A minibinder against a DjlA N-terminal domain protein

The surface this binder covers is mostly helical: a strip of hydrophobic side chains bordered by glutamates, lysines and small polar residues, with a charged loop at one end. It belongs to the co-chaperone DjlA N-terminal domain-containing protein of a Marinimicrobia bacterium. All the structures here are models, and every effect on binding is computed from them rather than measured.

Target sequence: MNNKTNTAEVILFNILYMFMNCDFDVLDKEAEIIENTMRELTDEEKKTIESQIKDNENIISKGFDKIKSRTMEMGKLINETKDSEGIKKSFIEVIKAMILIDGVIHKNEKTMFNELCKLWDVESALEIE

Starting binder, 72 residues: SEEIREEIRERIEEFIENFPEEKWERFEELSERVDNEPEELTQEEILDYGRLAIEFIFGRLKVIREVEEENQ

Predicted structure:
């Protein structure tokens, strides 16, 4: 059972949406990753996301600390899925694509990524050296 | 239950074994470059990586859902 209407797929979408918006400068290629994810959702999942838009935009308008808090809340919900360890590792790969797509790792994205990896106990790094 | 959890594990292993080899090889290649030299990847390569990652995760989630529905 998901958390009411939140499937793991809906949670992934929301996490990606928070990453796309955490620096307040949305790029076309970031939107393409979101669009690719949206195409995989069921009609019910799309309706759930549509019902969450206003709440998510309110969180985003309040700034990075709120974006990060909401992202960690959603990250905790993944612990309730079966095969959650495999799911977490796979989510990290999609999130890496989101972060890397514009050629620059933004400070906010790196902070959120590191905290999410810590929450999920996933060893992963995003470094440009 | 433990029986459902084990069935999910077995079905996911089967999914992984049947995932197209060419896509798996491409994903592994891109993943290594993401980890070691992300600045060398083009936007198209990062999109390929993201698309493959999305395909893989949604496949795993479908397996989980199918087992849960069969055992409700």
């Amino acid at each position: 059972m998901n958390n009411k209407t939140n499937t793991a797929e809906v949670i992934l979408f929301n996490i990606l949406y928070m990453f796309m918006n955490c620096d307040f400068d949305v790029l076309d290629k970031e939107a393409e990753i979101i669009e690719n994810t949206m195409r995989e959702l069921t009609d019910e999942e799309k309706k759930t996301i549509e019902s969450q838009i206003k709440d998510n935009e309110n969180i985003i308008s309040k700034g990075f600390d709120k974006i990060k808090s909401r992202t960690m809340e959603m990250g905790k919900l993944i612990n309730e899925t079966k095969d959650s360890e495999g799911i977490k590792k796979s989510f990290i790969e999609v999130i890496k694509a989101m972060i890397l797509i514009d050629g620059v790792i933004h400070k906010n994205e790196k902070t959120m990524f590191n905290e999410l990896c810590k929450l999920w106990d996933v060893e992963s790094a995003l470094e440009i050296e | 239950s433990e029986e459902i959890r084990e069935e999910i594990r077995e079905r996911i292993e089967e999914f992984i074994e049947n995932f197209p080899e060419e896509k798996w090889e491409r994903f592994e290649e891109l993943s290594e470059r993401v980890d070691n030299e992300p600045e060398e990847l083009t936007q198209e390569e990062i999109l390929d990586y993201g698309r493959l990652a999305i395909e893989f995760i949604f496949g795993r989630l479908k397996v989980i859902r199918e087992v849960e529905e069969e055992n409700q």

The binder lays its third helix along this strip. Early in the helix, Ile46 and Leu47 sit by target Ile101; in the middle, Ala53 and Ile54 meet target Val94; further on, Ile57, Leu61 and Ile64 gather around target Ile87. The binder's first helix touches the loop carrying target Lys82 and Asp83, and its second runs past target Glu93 and Lys96. Each variant is made from, and compared with, the baseline, meaning the best design so far.

We begin with Phe58→Asn in the third helix, which leaves predicted affinity about the same. The phenylalanine ring lies against target Glu9, Thr37, Glu40 and Leu41, whereas the small, polar asparagine reaches only Glu40. Much of this patch is polar, so covering it with an aromatic ring may be worth less than the area suggests. The starting design remains the baseline.

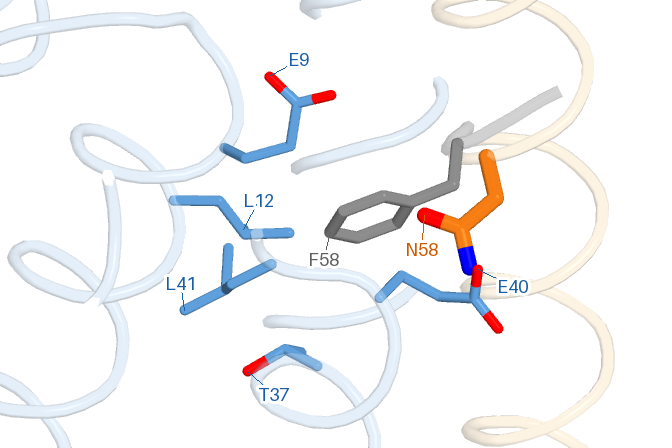
Phe58→Asn beside target Glu9, Thr37, Glu40 and Leu41, with the old side chain in gray, the new one in orange and target residues in blue. These views use one predicted model apiece and draw its polar contacts as dashes; only those that persist from model to model count as bonds in the text.

With Ile54→Arg + Leu61→Phe, computed binding goes down. Arginine keeps the isoleucine's contacts with target Thr37 and Val94 but loses Asn36. Phenylalanine retains target Ala8, Glu9 and Ile87 and adds Leu12. A charge next to a hydrophobic valine may be costly to shield from water, or the ring may fit less comfortably than leucine. The two effects cannot be separated here, and neither change is kept.

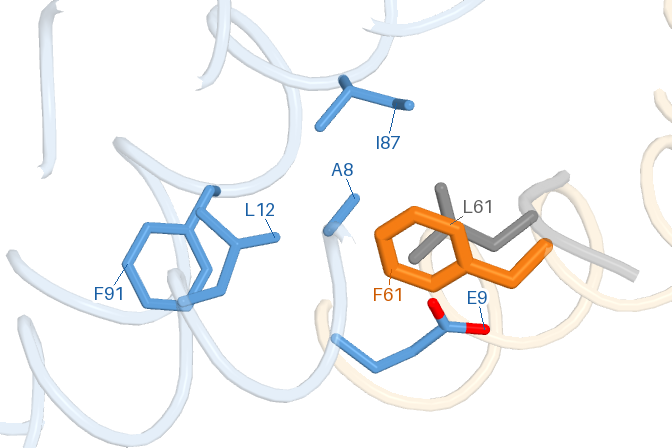
Leu61→Phe among target Ala8, Glu9, Leu12, Ile87 and Phe91.

Leu47→Ala is predicted to be tolerated, without any gain. The leucine rests on target Glu32, Ile33 and Ile101, while alanine only grazes Ile101, and binder Gln43 picks up a contact with target Lys29. Either the leucine contributes little or its neighbor compensates. The baseline keeps Leu47.

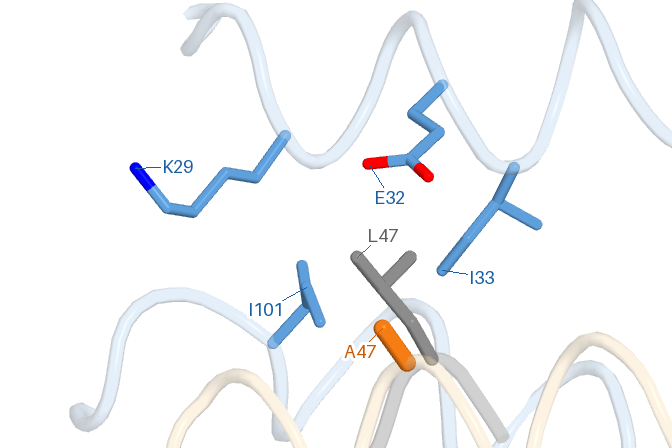
Leu47→Ala with target Lys29, Glu32, Ile33 and Ile101.

Next door, Ile46→Phe makes little difference to computed binding. The ring meets the same hydrophobic target residues as isoleucine: Ala97, Leu100 and Ile101. Nearby, binder Phe27, Val34 and Pro38 lose their respective contacts with target Glu93, Lys96 and Leu100, while binder Gln43 and Ile54 gain Lys29 and Glu40 on the target. The interface appears to make room by trading contacts, and the change is not adopted.

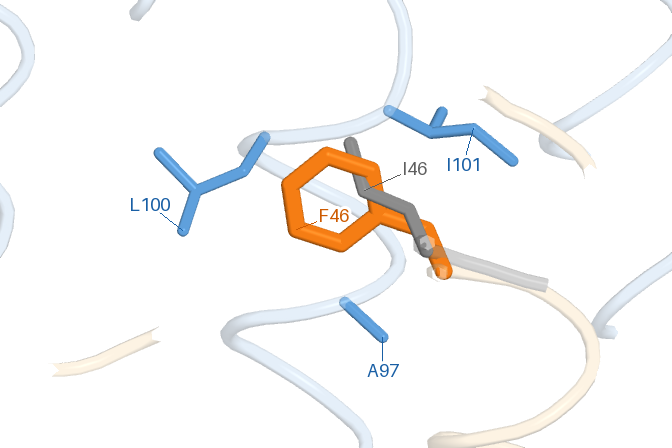
Ile46→Phe against target Ala97, Leu100 and Ile101.

Phe58→Asn + Ile64→Gln is expected to leave affinity roughly where it is. Asn58 again touches only target Glu40. Near the end of the third helix, Gln64 replaces the isoleucine's packing against target Lys82, Asp83 and Ile87 with a hydrogen bond to the Asp83 backbone. Since Phe58→Asn alone is neutral in the models, this exchange is probably about even too, as is plausible beside a charged loop. The baseline stands.

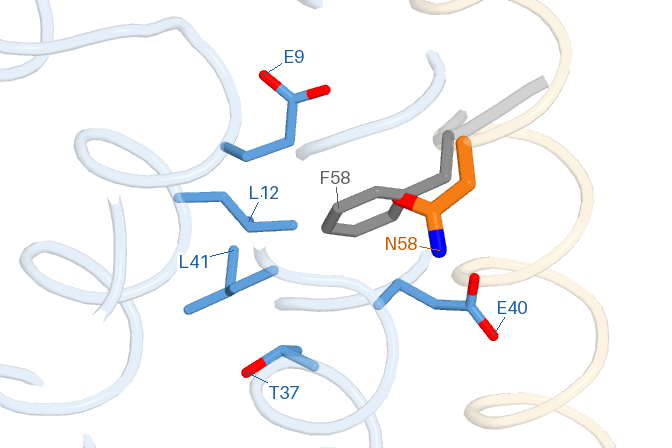
Phe58→Asn, one change of the pair, near target Glu9, Thr37, Glu40 and Leu41.

Ala53→Ile, in the middle of the third helix, is predicted to destabilize the complex severely. The alanine's methyl group sits against target Glu93 and Val94; isoleucine keeps both and adds Ser90. Binder Phe27, Val34 and Ile57 lose their contacts with target Glu93, Lys96 and Ile87, but each of those losses also occurs in an earlier, neutral variant. A likelier cause is that the helices approach too closely here for a branched side chain. Alanine stays.

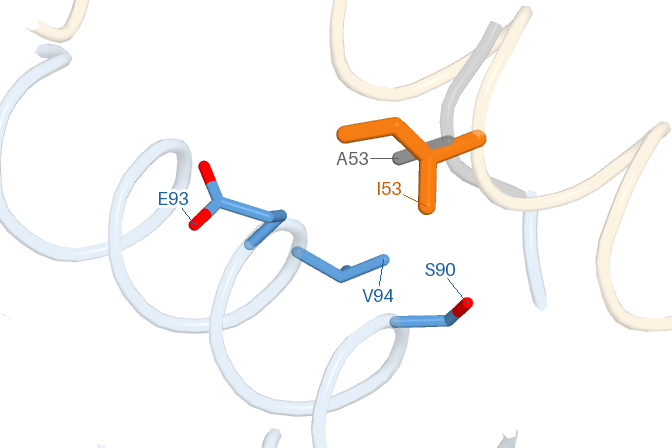
Ala53→Ile facing target Ser90, Glu93 and Val94.

With Ile46→Val + Arg51→Asn, predicted affinity rises. Valine, one carbon smaller, still touches target Ala97, Leu100 and Ile101. The long Arg51 only brushes target Glu32 and Asn36, whereas Asn51 forms a hydrogen bond with Asn36. Binder Leu47 and Leu61 lose contact with target Ile101 and Ala8, respectively. A short amide with a definite partner is an appealing explanation, since it has less flexibility to give up than arginine, but neither change is tested alone. Both go into the new baseline.

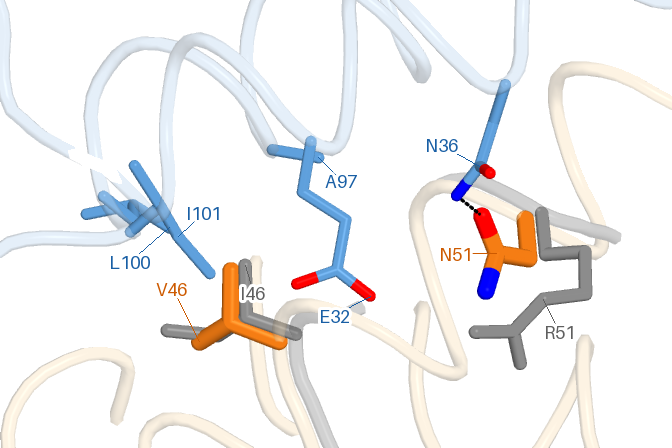
Ile46→Val + Arg51→Asn with target Glu32, Asn36, Ala97, Leu100 and Ile101.

On this background, the charge reversal Arg60→Glu hardly moves computed binding. Arginine forms a salt bridge with target Asp83 and lies over Gly86; glutamate gives up both and accepts a hydrogen bond from target Ser90. Salt bridges at the edge of an interface often yield little because water competes for both charges, which may be the case here. Arg60 is retained.

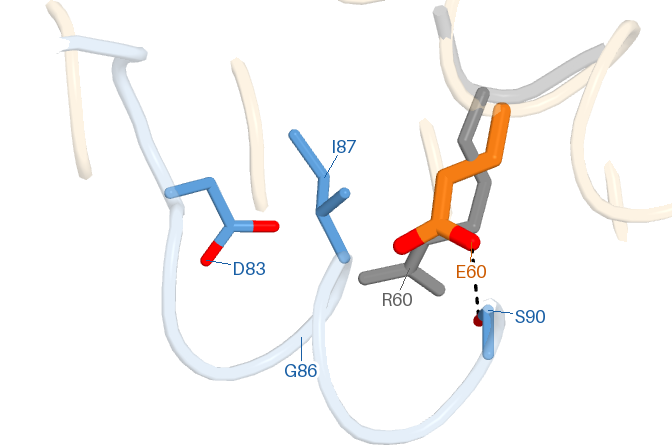
Arg60→Glu near target Asp83, Gly86, Ile87 and Ser90.

Ile57→Ala is expected to enhance affinity. Alanine loses the isoleucine's contact with target Ile87 but still meets Ser90 and Phe91. Its neighbors gain: binder Phe58 reaches target Leu12, and binder Arg60 now lies against target Ile87 and hydrogen-bonds to Ser90. Position 57 is one helical turn from Ala53, on the same face, and removing bulk there plausibly lets the helix settle closer to the target. A side chain can thus make reasonable contacts and still be in the way. Ala57 joins Val46 and Asn51 in the baseline.

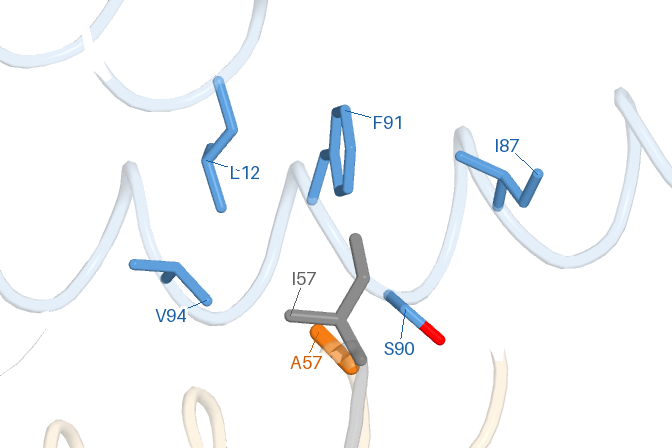
Ile57→Ala among target Leu12, Ile87, Ser90, Phe91 and Val94.

Val34→Ala + Gly50→Ala is predicted to be about neutral. In the second helix, shortening Val34 all but removes its contacts with target Lys96 and Leu100. In the third, Gly50 scarcely reaches target Ala97, while the added methyl group meets target Ile33. Binder Ser31 also gains a hydrogen bond to target Glu93. The gains and losses may cancel or may all be small, and the pair is not carried forward.

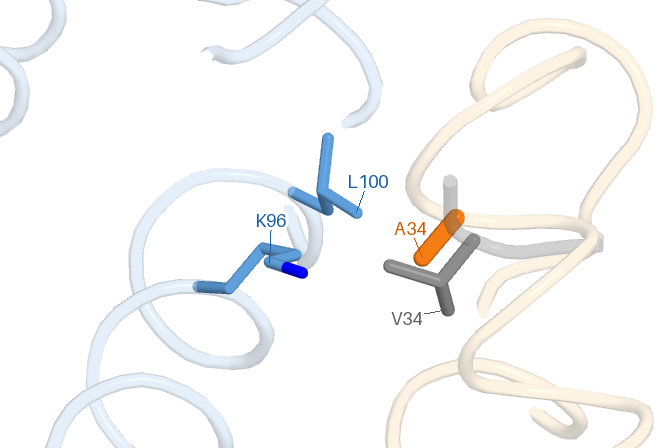
Val34→Ala beside target Lys96 and Leu100.

After Glu32→Asp + Glu44→Asp in the binder, predicted affinity is essentially unchanged. Both changes shorten a side chain and preserve its charge. Position 32 has no lasting contact with the target in either form, and Asp44 only skims target Lys29, so the interface is little disturbed. The baseline keeps both glutamates.

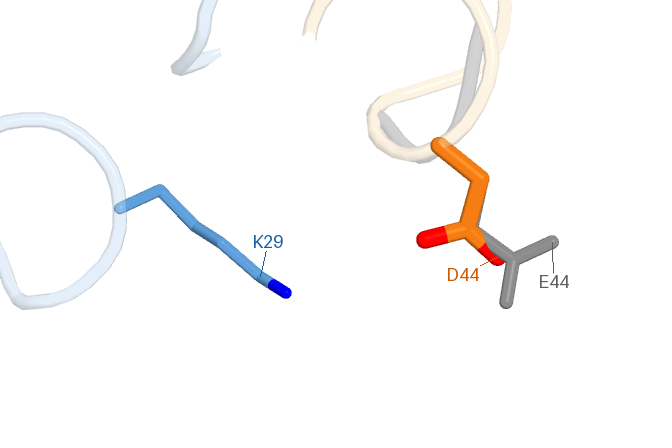
Glu44→Asp near target Lys29.

For Ala53→Leu, computed binding goes down sharply. Leucine touches target Glu93 and Val94, just as alanine does. Binder Leu47 and Asn51 gain some packing, while binder Ile12, Phe27 and Val34 part from target Asp83, Glu93 and Leu100, as though the binder shifts around the extra bulk. Leucine is a good helix former and lacks isoleucine's branch next to the backbone, so their similar outcomes point to size as the problem. Ala53 remains.

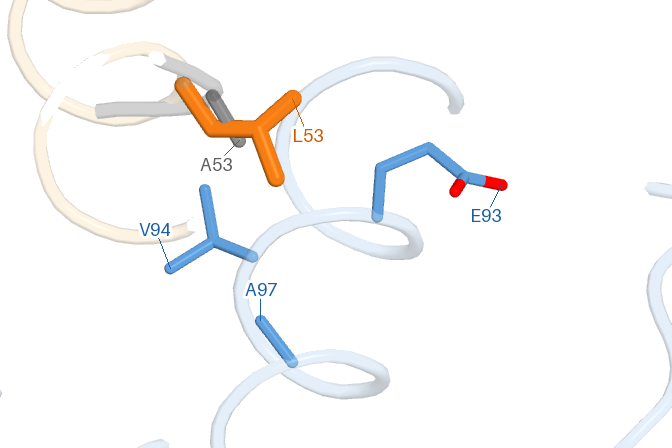
Ala53→Leu facing target Glu93, Val94 and Ala97.

Leu47→Met leaves computed binding level with the baseline. Leucine at this stage rests only on target Glu32, whereas the flexible methionine spreads across Lys29, Glu32, Ile33 and Ile101. Taken with the earlier alanine variant, this suggests that the amount of contact at position 47 matters little in either direction. Methionine is not kept.

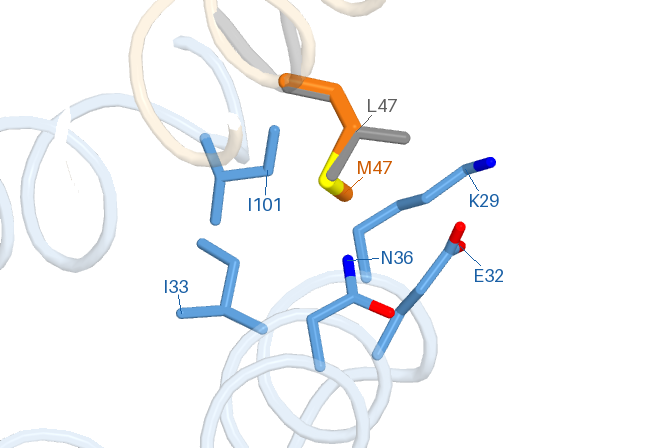
Leu47→Met with target Lys29, Glu32, Ile33, Asn36 and Ile101.

Ala57→Tyr + Leu61→Phe is expected to reduce affinity greatly. Tyrosine keeps the alanine's contacts with target Ser90 and Phe91 and extends to Leu12. A turn further along the third helix, phenylalanine retains target Ala8, Glu9 and Ile87 but exchanges Phe91 for Leu12. Binder Phe58 and Arg60 lose target Leu12 and Ile87, contacts that arrive with Ile57→Ala. Two rings converging on one spot may hold the helix away from the target, but the cost cannot be assigned to either alone, and Leu61→Phe also appears in an earlier unfavorable pair. The baseline keeps Ala57 and Leu61.

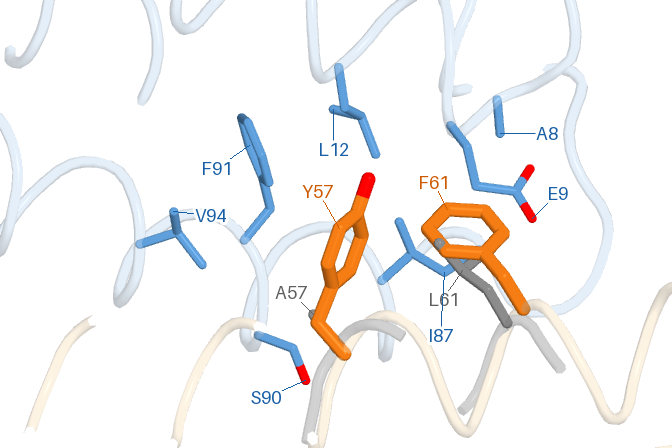
Ala57→Tyr + Leu61→Phe among target Ala8, Glu9, Leu12, Ile87, Ser90 and Phe91.

Phe19→Gln, in the loop after the binder's first helix, is predicted to be tolerated but no better. Neither side chain makes a persistent contact with the target, which fits the lack of effect from exchanging a ring for an amide. The baseline is unchanged.

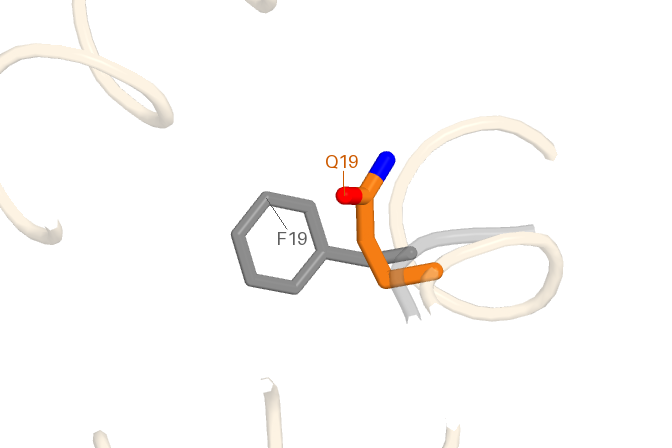
Phe19→Gln in a binder loop, with no target residue close enough to draw.

With Asn51→Asp, predicted affinity holds about steady. Aspartate has nearly the shape of asparagine and preserves the hydrogen bond to target Asn36. Either can offer an oxygen to the target's amide, which may be why the new charge makes so little difference. Asn51 stays in the baseline.

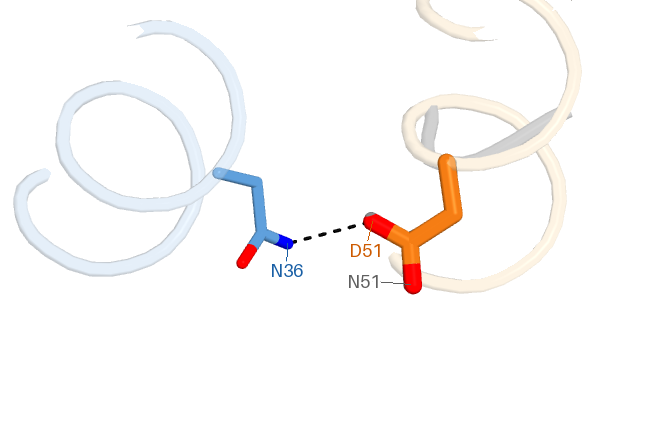
Asn51→Asp beside target Asn36.

Ser31→Ala, in the second helix, is expected to have little effect on affinity. Serine makes only glancing contact with target Glu93, and alanine has no regular partner on the target. The hydroxyl group therefore seems dispensable, though its removal is not adopted.

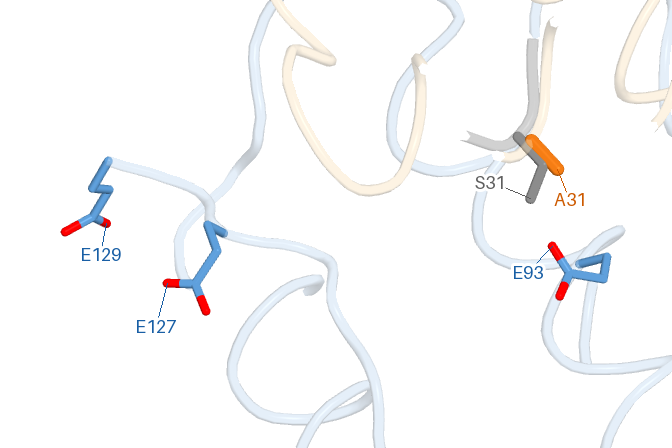
Ser31→Ala with target Glu93, Glu127 and Glu129.

Glu28→Val + Tyr49→Asp is predicted to be damaging. Binder position 28 has no stable contact with the target before or after. Tyr49, however, hydrogen-bonds to target Glu93 and lays its ring against Glu93 and Ala97. Aspartate loses all of this and puts a negative charge beside Glu93, which binder Asp35 now approaches as well. Lost packing and repulsion at position 49 are the likely cause, despite a new hydrogen bond from binder Ser31 to Glu93, although an effect of Val28 cannot be excluded. Both changes are dropped.

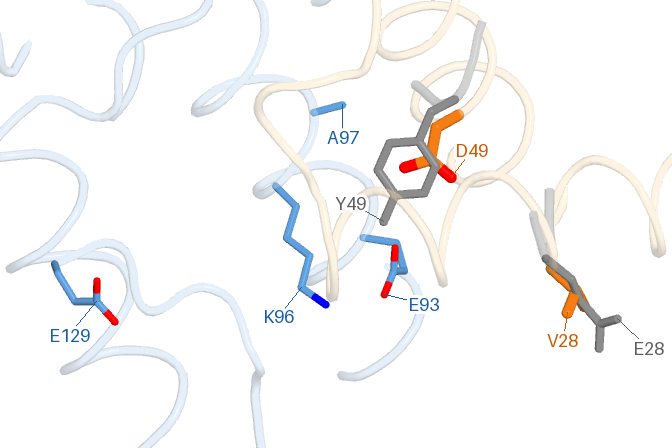
Glu28→Val + Tyr49→Asp with target Glu93, Lys96, Ala97 and Glu129.

For Lys23→Glu, early in the second helix, computed binding is much the same. Neither residue engages the target consistently, so the reversed charge is presumably too distant to matter, and lysine is kept.

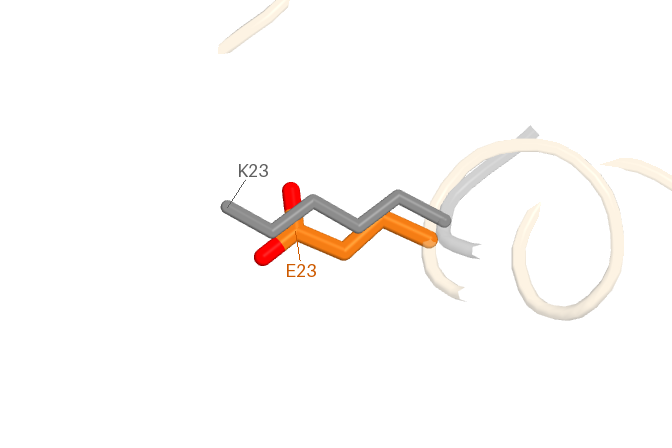
Lys23→Glu in the binder's second helix, with no target residue close enough to draw.

The best design overall therefore carries Ile46→Val + Arg51→Asn + Ile57→Ala. Its predicted affinity is higher than that of the starting binder, and its interface is modelled with confidence.

Final binder: SEEIREEIRERIEEFIENFPEEKWERFEELSERVDNEPEELTQEEVLDYGNLAIEFAFGRLKVIREVEEENQ

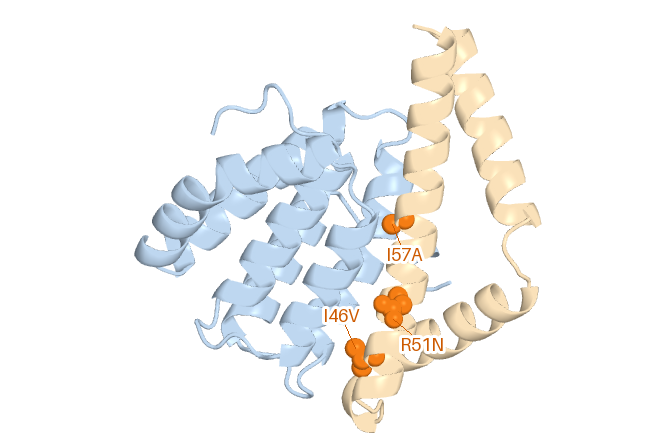
The final complex, with the target in pale blue, the binder in pale orange and the side chains that differ from the start as orange spheres.

What the predictions favor against this target is a helix that can lie close to the surface. That means small side chains at binder positions 53 and 57, opposite target Ser90, Phe91, Glu93 and Val94, with alanine the best of those tried at both. Around them, the favored design has Val46 on the hydrophobic patch of target Ala97, Leu100 and Ile101, together with a short hydrogen-bonding residue at 51, asparagine or aspartate, for target Asn36. It keeps Tyr49 against target Glu93, and the aliphatic Ile54 and Leu61 against target Val94 and Ile87. Binder positions 47, 58, 60 and 64 touch the target but accept the substitutes tried, and changes away from the interface bring no predicted gain.

The main thing to avoid is bulk at position 53, where isoleucine and leucine each cause a large fall in predicted affinity. The models also disfavor aromatic rings at 57 and 61 together, arginine at 54 combined with phenylalanine at 61, and aspartate at 49 beside target Glu93, though each of these warnings rests on a variant with paired changes.